Q: The target is a nucleotidyltransferase-like protein from Flavobacteriaceae: MLFNNYKAAISILYHLLGANNFAITGSLADYKHLGEDVLINDIDVIIVHEEILERLNPYFKLNKNKEINYPSIPHIKRVYVYNILNIKIEIFLNEKFNEIEKCSFSGLSINFVNIIGRKKELLNFIDLSKKQKDMVRIVKYNKKLKRYNLKK

The starting binder is this nanobody, numbered sequentially along its chain: QVQLVESGGGLVQAGGSLRLSCAASGYTGPFARMGWFRQAPGKEREGVAAMLIPIDLTLYADSVKGRFTISRDKGKNTVYLQMDSLKPEDTATYYCAASRNSLNFDDLDHWGQGTQVTVSS

Modelled complex:
């Protein structure tokens, strides 16, 4: 397996997109905030300027480009999917960055969605998962939210 | 027609050093990526070290970090692998690989013929 390291994929995103042009969310942000050792197979990323993706496209194939129209989460406009070093990268186009903070990660200063932001995201995805009757996601997200509620 | 030619392999005692070279011919333009892979008998091919040239980033496998150093001579489209503190488990065929325009490590990149490195205990 070639360089199957999520840290290397993040380094590529950092150098191509620029530190201030994206924020890490999802399970990697949860790992950062909650301290549990989890297997990272996917990286979830927020951007606010779609044109930044022109910096990836010469080097990486865009695998998915889909409009998002969820009334309960209106600030997410689109999702893009890339594979970088065999890591699935899901990129969400948002209206703006909310509730982010810079963190030291692998020697880089990278924006992460903070604890407040992750709790809000989890609540939104729980609501969406209930409307979709996706019981697996409801259980998964509620378990994660409980862990955040135990953390100050 | 792009050709990659490795050199510098051989037999060396554990703890020793080797320097591999990979020269590109048939193309004088830039590469987006140049790197080294290895395959031991009965094992899958694995990445060893790579340069992602447009972003000036180097990658190393965990098993070689701190012992191996990738570098290049930009004037010659030549990449090097300095291998220090060699161990018997480093024994493998080492392949140079390069891509003009991709930073992923795809099956269809340009590949060298391989050079054998054997580390005796």
């Amino acid at each position: 397996m070639l360089f199957n390291n999520y840290k290397a994929a993040i380094s590529i995103l950092y150098h191509l997109l620029g530190a201030n042009n994206f924020a890490i969310t999802g399970s990697l942000a949860d790992y950062k905030h909650l301290g549990e050792d989890v297997l990272i197979n996917d990286i979830d990323v927020i951007i606010v300027h779609e044109e930044i993706l022109e910096r990836l496209n010469p080097y990486f194939k865009l695998n998915k480009n889909k409009e998002i129209n969820y009334p309960s989460i209106p600030h997410i406009k689109r999702v893009y999917v890339y594979n970088i070093l065999n890591i699935k990268i899901e990129i969400f186009l948002n209206e703006k960055f909310n509730e982010i903070e810079k963190c030291s990660f692998s020697g880089l200063s990278i924006n992460f969605v903070n604890i407040i932001g992750r709790k809000k995201e989890l609540l939104n995805f729980i609501d969406l998962s209930k409307k979709q009757k996706d019981m697996v996601r409801i259980v998964k997200y509620n378990k994660k939210l409980k862990r955040y509620n135990l953390k100050k | 027609q792009v050709q990659l030619v490795e050199s510098g392999g051989g037999l060396v005692q554990a703890g020793g050093s080797l320097r591999l070279s990979c020269a590109a011919s048939g193309y004088t333009g830039p590469f987006a990526r140049m790197g080294w892979f290895r395959q031991a008998p009965g094992k899958e091919r694995e990445g060893v070290a790579a340069m992602l040239i447009p972003i000036d980033l180097t990658l190393y496998a965990d098993s070689v970090k701190g012992r191996f150093t990738i570098s290049r001579d930009k004037g010659k489209n030549t990449v090097y692998l300095q291998m220090d503190s060699l161990k018997p488990e480093d024994t493998a065929t080492y392949y140079c690989a390069a891509s003009r325009n991709s930073l992923n490590f795809d099956d269809l990149d340009h590949w060298g013929q391989g050079t054998q490195v054997t580390v005796s205990s």

A: All structures and binding outcomes here are predictions, with no measurements behind them.

Q: The first round makes the binder mutation Ile55Ser. Is this variant predicted to bind the target more strongly?

A: No, it is predicted to bind far more weakly. Ile55, in CDR2, rests against the target's helical residues Ile12, His15 and Leu16. The variant has no reliable pose, but small, polar serine probably cannot cover this largely nonpolar patch. The starting design remains the current lead.

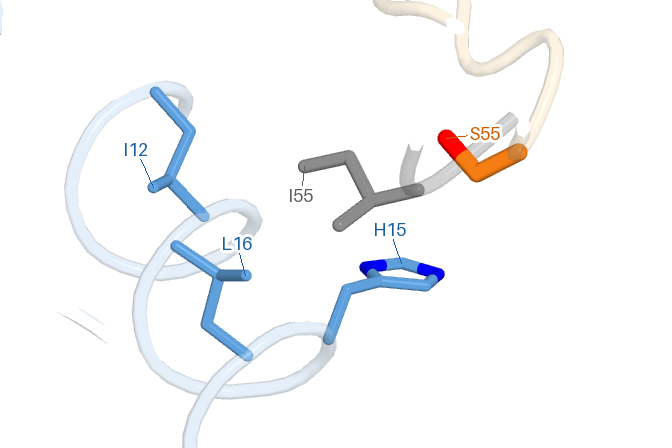
Ile55Ser is overlaid on the earlier pose, with the old side chain gray, the new one orange, and target Ile12, His15 and Leu16 blue. Only one of the repeated predictions is pictured each time, with dashes for its possible hydrogen bonds; some don't hold up in repeat predictions, and the text doesn't count them.

Q: Would Asn101Ser/Leu103Val bind better or worse than the current lead?

A: Worse, by prediction, so neither mutation stays. In CDR3, Asn101 only grazes target Pro58 and Tyr59, while Leu103 lies against target Tyr59 and Phe60. The variant's placement is uncertain. Shorter valine may struggle to reach those rings, though the two effects cannot be separated.

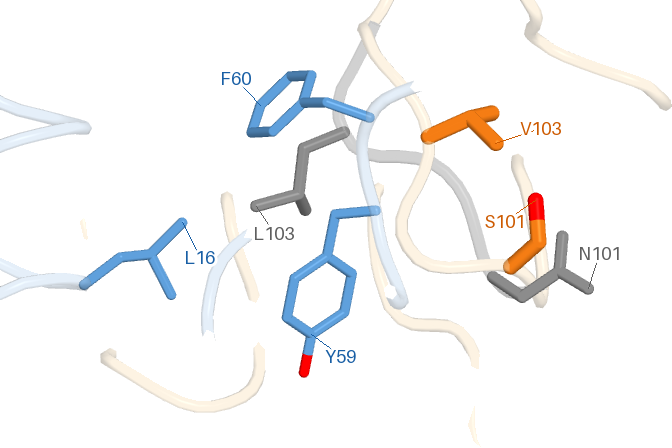
Asn101Ser/Leu103Val is overlaid on the earlier pose beside target Leu16, Tyr59 and Phe60.

Q: How does Leu59Val fare against the current lead?

A: It fares worse in the predictions and is dropped. The binder's Leu59, in CDR2, contacts target Phe3. No dependable pose emerges for valine, but since it is also hydrophobic, lost reach or its different branching is a plausible cause.

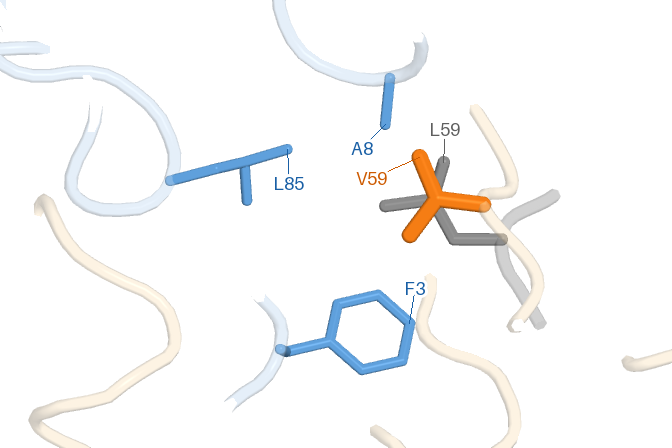
Leu59Val is shown with target Phe3, Ala8 and Leu85.

Q: Would Leu103Met make binding weaker or stronger?

A: Much stronger, the predictions say, and this becomes the current lead. Methionine keeps leucine's contacts with target Tyr59 and Phe60, and a hydrogen bond appears between its backbone and that of Tyr59. Its flexible, unbranched side chain may fit against the rings while letting the two backbones meet.

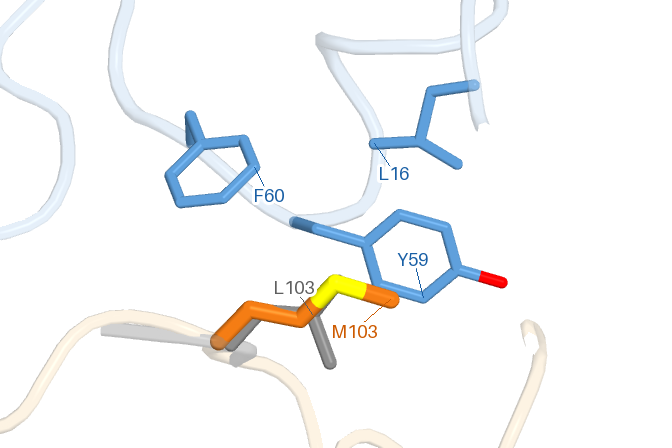
Leu103Met is shown with target Leu16, Tyr59 and Phe60.

Q: Is Asn104Phe/Phe105Tyr predicted to bind more strongly than this new lead?

A: No, its predicted binding is far weaker, and both mutations are discarded. In CDR3, Asn104 touches target Phe60 and hydrogen-bonds to the target backbone at Asn83 and Leu85. Its neighbour Phe105 sits among target Leu2, Phe3 and Leu85. The variant cannot be placed with confidence. A phenylalanine side chain cannot make asparagine's hydrogen bonds, and tyrosine brings a hydroxyl to a greasy patch, so either could hurt.

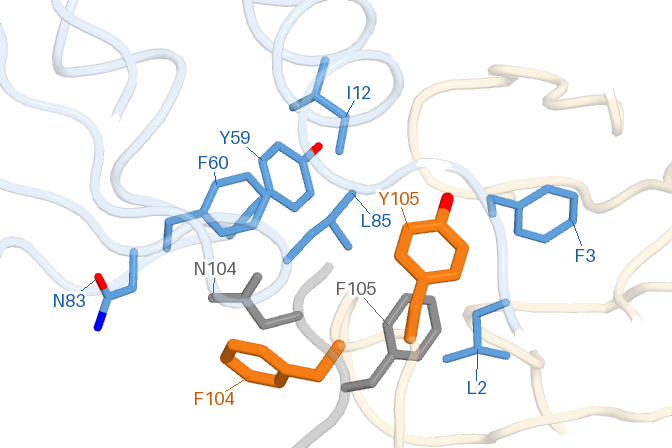
Asn104Phe/Phe105Tyr is shown with target residues including Leu2, Phe3, Phe60, Asn83 and Leu85.

Q: Would Ser102Phe bind better or worse than the current lead?

A: Far worse, as modelled, so serine stays. This CDR3 residue only brushes target Tyr59. The variant lacks a trustworthy pose, but a bulky ring might crowd the interface or distort the loop carrying the binder's Met103 and Asn104.

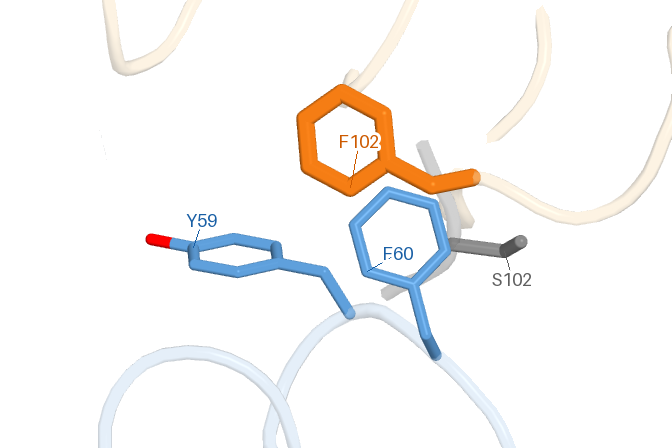
Ser102Phe is shown with target Tyr59 and Phe60.

Q: How does Leu57Trp/Leu59Phe fare in the next round?

A: It is predicted to fare far worse, leaving the lead unchanged. In the lead's CDR2, Leu57 lies on target Ser11 and Ile12, and Leu59 on target Phe3 and Ala8. The new contacts are uncertain. Two larger aromatic side chains may be too much beside the target helix, but this round cannot assign blame to either.

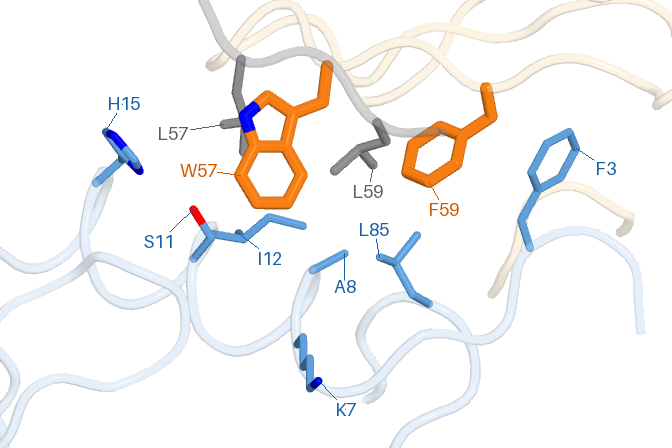
Leu57Trp/Leu59Phe is shown with target residues including Phe3, Ala8, Ser11 and Ile12.

Q: Would Pro30Thr/Phe105Leu make binding weaker or stronger?

A: Stronger, by prediction, and both mutations join Met103 in the current lead. Position 30, in CDR1, has no lasting target contact before or after. Leu105 keeps phenylalanine's contacts with target Leu2 and Phe3 but loses Leu85 in this model. Leucine may fit that hydrophobic patch more comfortably, or threonine may relax CDR1; the contacts do not settle it.

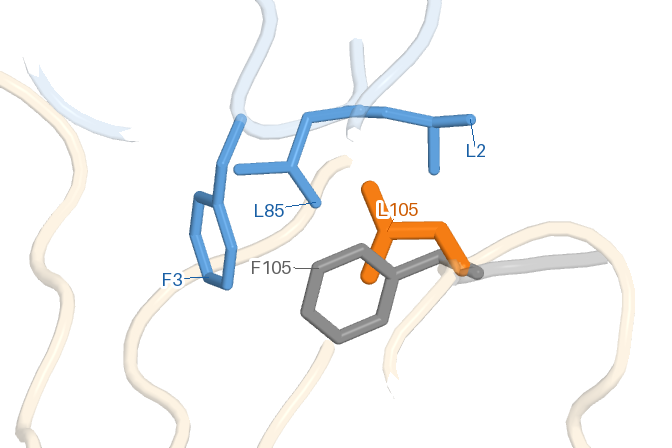
Phe105Leu is shown with target Leu2, Phe3 and Leu85.

Q: Is Arg33Gly/Met103Tyr predicted to bind more strongly?

A: No, it is expected to bind far more weakly and is set aside. Position 33, in CDR1, makes no consistent target contact either way. Tyr103 still meets target Tyr59 and Phe60, but lacks methionine's backbone bond to Tyr59 and the contact with target Leu16 seen in this lead. The binder's Asn104 also loses its bonds to the target backbone, and its Leu57 leaves target Ser11. A rigid ring may displace CDR3, or glycine may loosen the binder's structure.

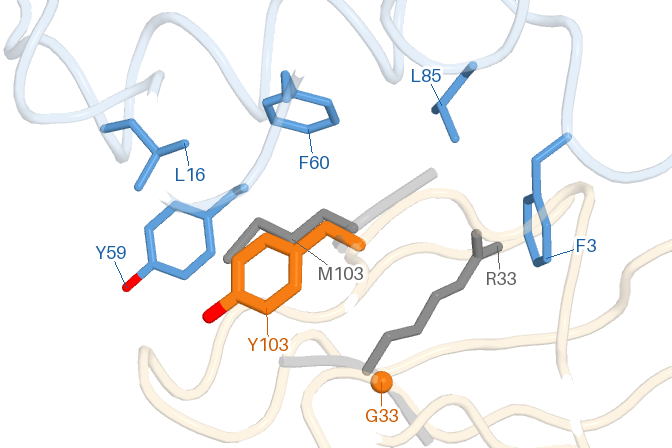
Arg33Gly/Met103Tyr is shown with target Phe3, Leu16, Tyr59, Phe60 and Leu85.

Q: Would Leu57Asn/Asn101Trp bind better or worse than the current lead?

A: Far worse, according to the predictions, so the lead stands. Leu57 covers target Ser11, Ile12 and His15, whereas Asn57 only hydrogen-bonds to Ser11. Trp101, like asparagine, hardly reaches target Pro58 and Tyr59. Although the binder's Ile55 picks up a contact with target Ile12, lost packing at 57 is the likeliest explanation. Tryptophan could also contribute.

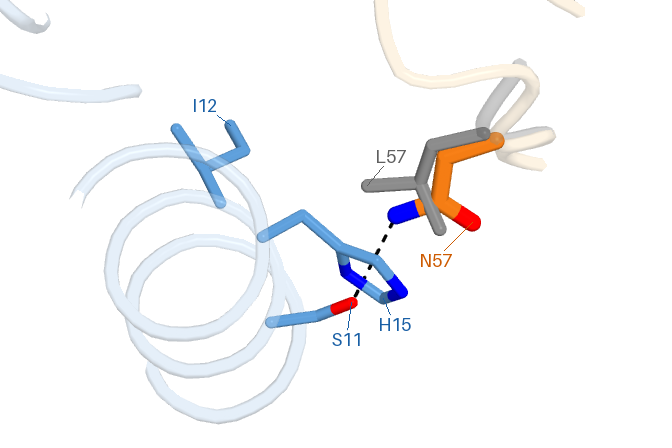
Leu57Asn is shown with target Ser11, Ile12 and His15.

Q: How does Arg33Gln fare?

A: It fares better in the predictions and is carried into the current lead. Neither side chain holds a stable contact with the target, so contacts do not explain the gain. Removing a positive charge might suit this lysine-rich target. Glycine removes it too, but the accompanying Met103Tyr obscures that comparison.

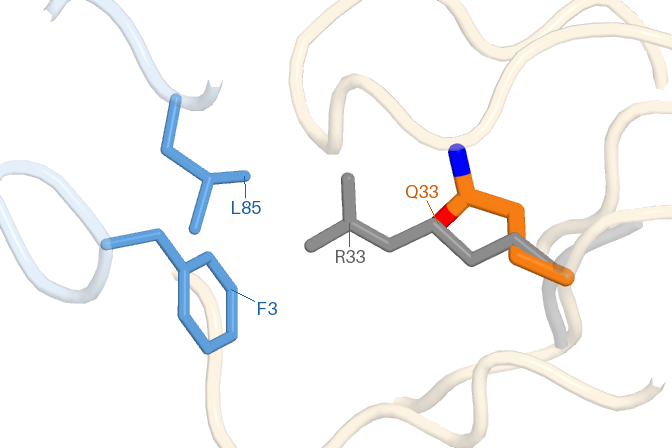
Arg33Gln is shown with target Phe3 and Leu85.

Q: Would Leu52Arg make binding weaker or stronger?

A: Much weaker, as computed, so leucine stays. Leu52, in CDR2, nestles against target Ile12. The variant has no convincing pose; a long, charged side chain is probably costly to bury against that nonpolar surface.

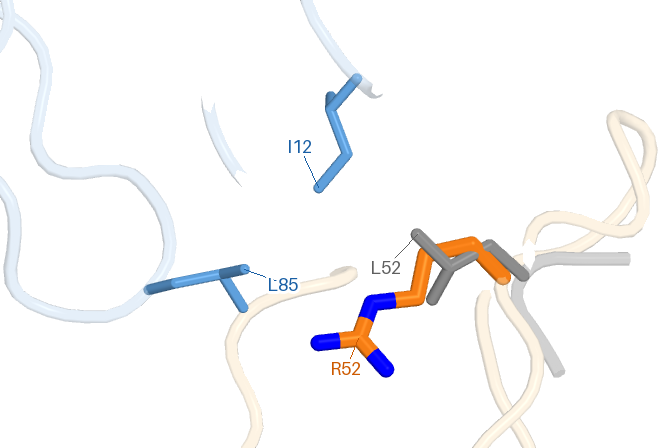
Leu52Arg is shown with target Ile12 and Leu85.

Q: Is Asn104Leu/Leu105Asp predicted to bind more strongly?

A: No, predicted binding is far weaker, and the pair is dropped. In the lead, Asn104 bonds to the backbone of target Asn83 and Leu85, while Leu105 now lies against target Phe3 and Leu85. The variant's pose is unresolved. Leucine at 104 removes the bonding amide, and aspartate puts a charge at a hydrophobic site, so both are suspects.

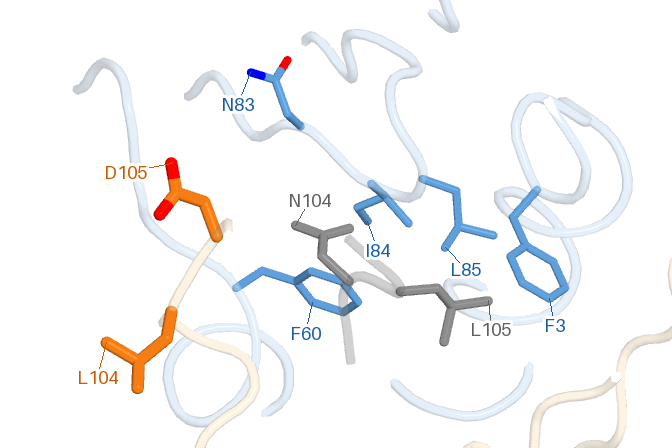
Asn104Leu/Leu105Asp is overlaid on the earlier pose beside target Phe3, Phe60, Asn83, Ile84 and Leu85.

Q: Would Asn104Ser/Leu105Met bind better or worse than the current lead?

A: Worse, as modelled, and neither is kept. Met105 preserves the contacts with target Phe3 and Leu85. Ser104, however, only skims target Tyr59 and Phe60 and loses asparagine's hydrogen bonds. Elsewhere, binder Leu59 gains contact with target Leu85, and binder Ser102 bonds to the backbone of target Tyr59, apparently without compensating. Serine may be too short at 104, though it is not tested alone.

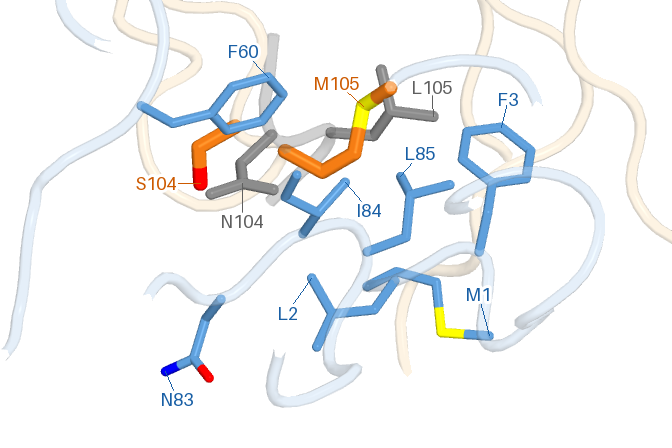
Asn104Ser/Leu105Met is shown with target residues including Phe3, Phe60, Asn83 and Leu85.

Q: How does Arg100Lys fare against the current lead?

A: About equally, by prediction, and arginine is retained. Neither residue at this CDR3 position engages the target steadily, and both are positively charged, which probably explains why little changes.

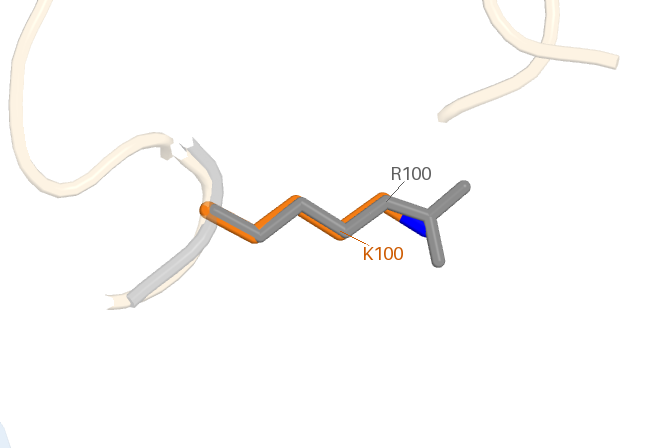
Arg100Lys is shown with no target residue near enough to draw.

Q: Would Leu59Phe/Asn101Tyr make binding weaker or stronger?

A: Probably neither; predicted binding is roughly equal, so the lead stays. Binder Phe59 trades leucine's contact with target Phe3 for target Ala8 and Ile12. Tyr101 remains at the fringe of target Pro58 and Tyr59, and binder Asp106 gains a hydrogen bond to target Asn86. Gains and losses may cancel. This also suggests that the trouble with Leu57Trp/Leu59Phe lies in the tryptophan or the combination.

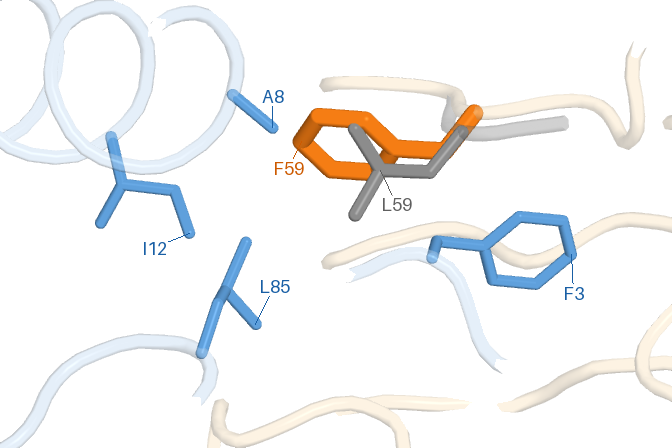
Leu59Phe is shown with target Phe3, Ala8, Ile12 and Leu85.

Q: Which design is best overall?

A: The one carrying Pro30Thr/Arg33Gln/Leu103Met/Phe105Leu, which has a confidently modelled interface and is predicted to bind far better than the start: QVQLVESGGGLVQAGGSLRLSCAASGYTGTFAQMGWFRQAPGKEREGVAAMLIPIDLTLYADSVKGRFTISRDKGKNTVYLQMDSLKPEDTATYYCAASRNSMNLDDLDHWGQGTQVTVSS

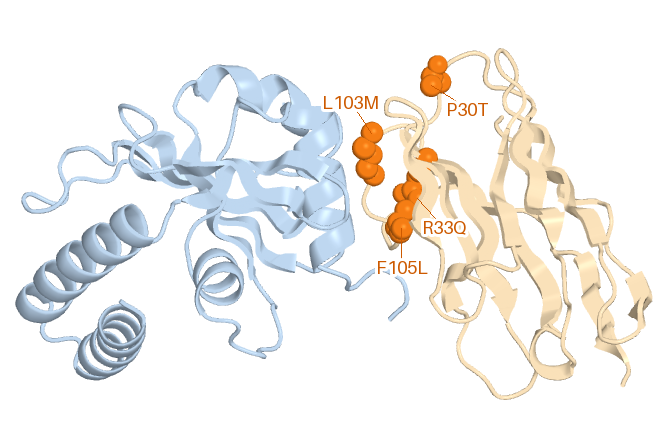
The whole final complex shows the target in pale blue and the binder in pale orange, with side chains that differ from the start as orange spheres.

Q: What does this target want from a binder?

A: The predictions favor a mostly hydrophobic surface with well-placed hydrogen bonds to the target backbone. In CDR2, that means aliphatic side chains with enough reach: Leu52, Ile55 and Leu57 cover the target helix at Ser11, Ile12, His15 and Leu16, while Leu59 meets target Phe3. The binder's Ala32 and Pro54 rest against target Tyr59.

In CDR3, they favor flexible methionine at 103 against target Tyr59 and Phe60, asparagine at 104 to bond with the backbone of target Asn83 and Leu85, and a hydrophobic residue such as leucine at 105 for target Phe3 and Leu85. The benefit of Leu105 is seen only together with Thr30. Outside the direct contacts, glutamine is preferred to arginine at binder position 33.

The predictions argue against arginine at binder position 52, serine at 55, valine at 59 and phenylalanine at 102. Less certainly, because those mutations come in pairs, they also discourage asparagine or tryptophan at 57, valine or tyrosine at 103, replacing Asn104, and adding a hydroxyl or a negative charge at 105.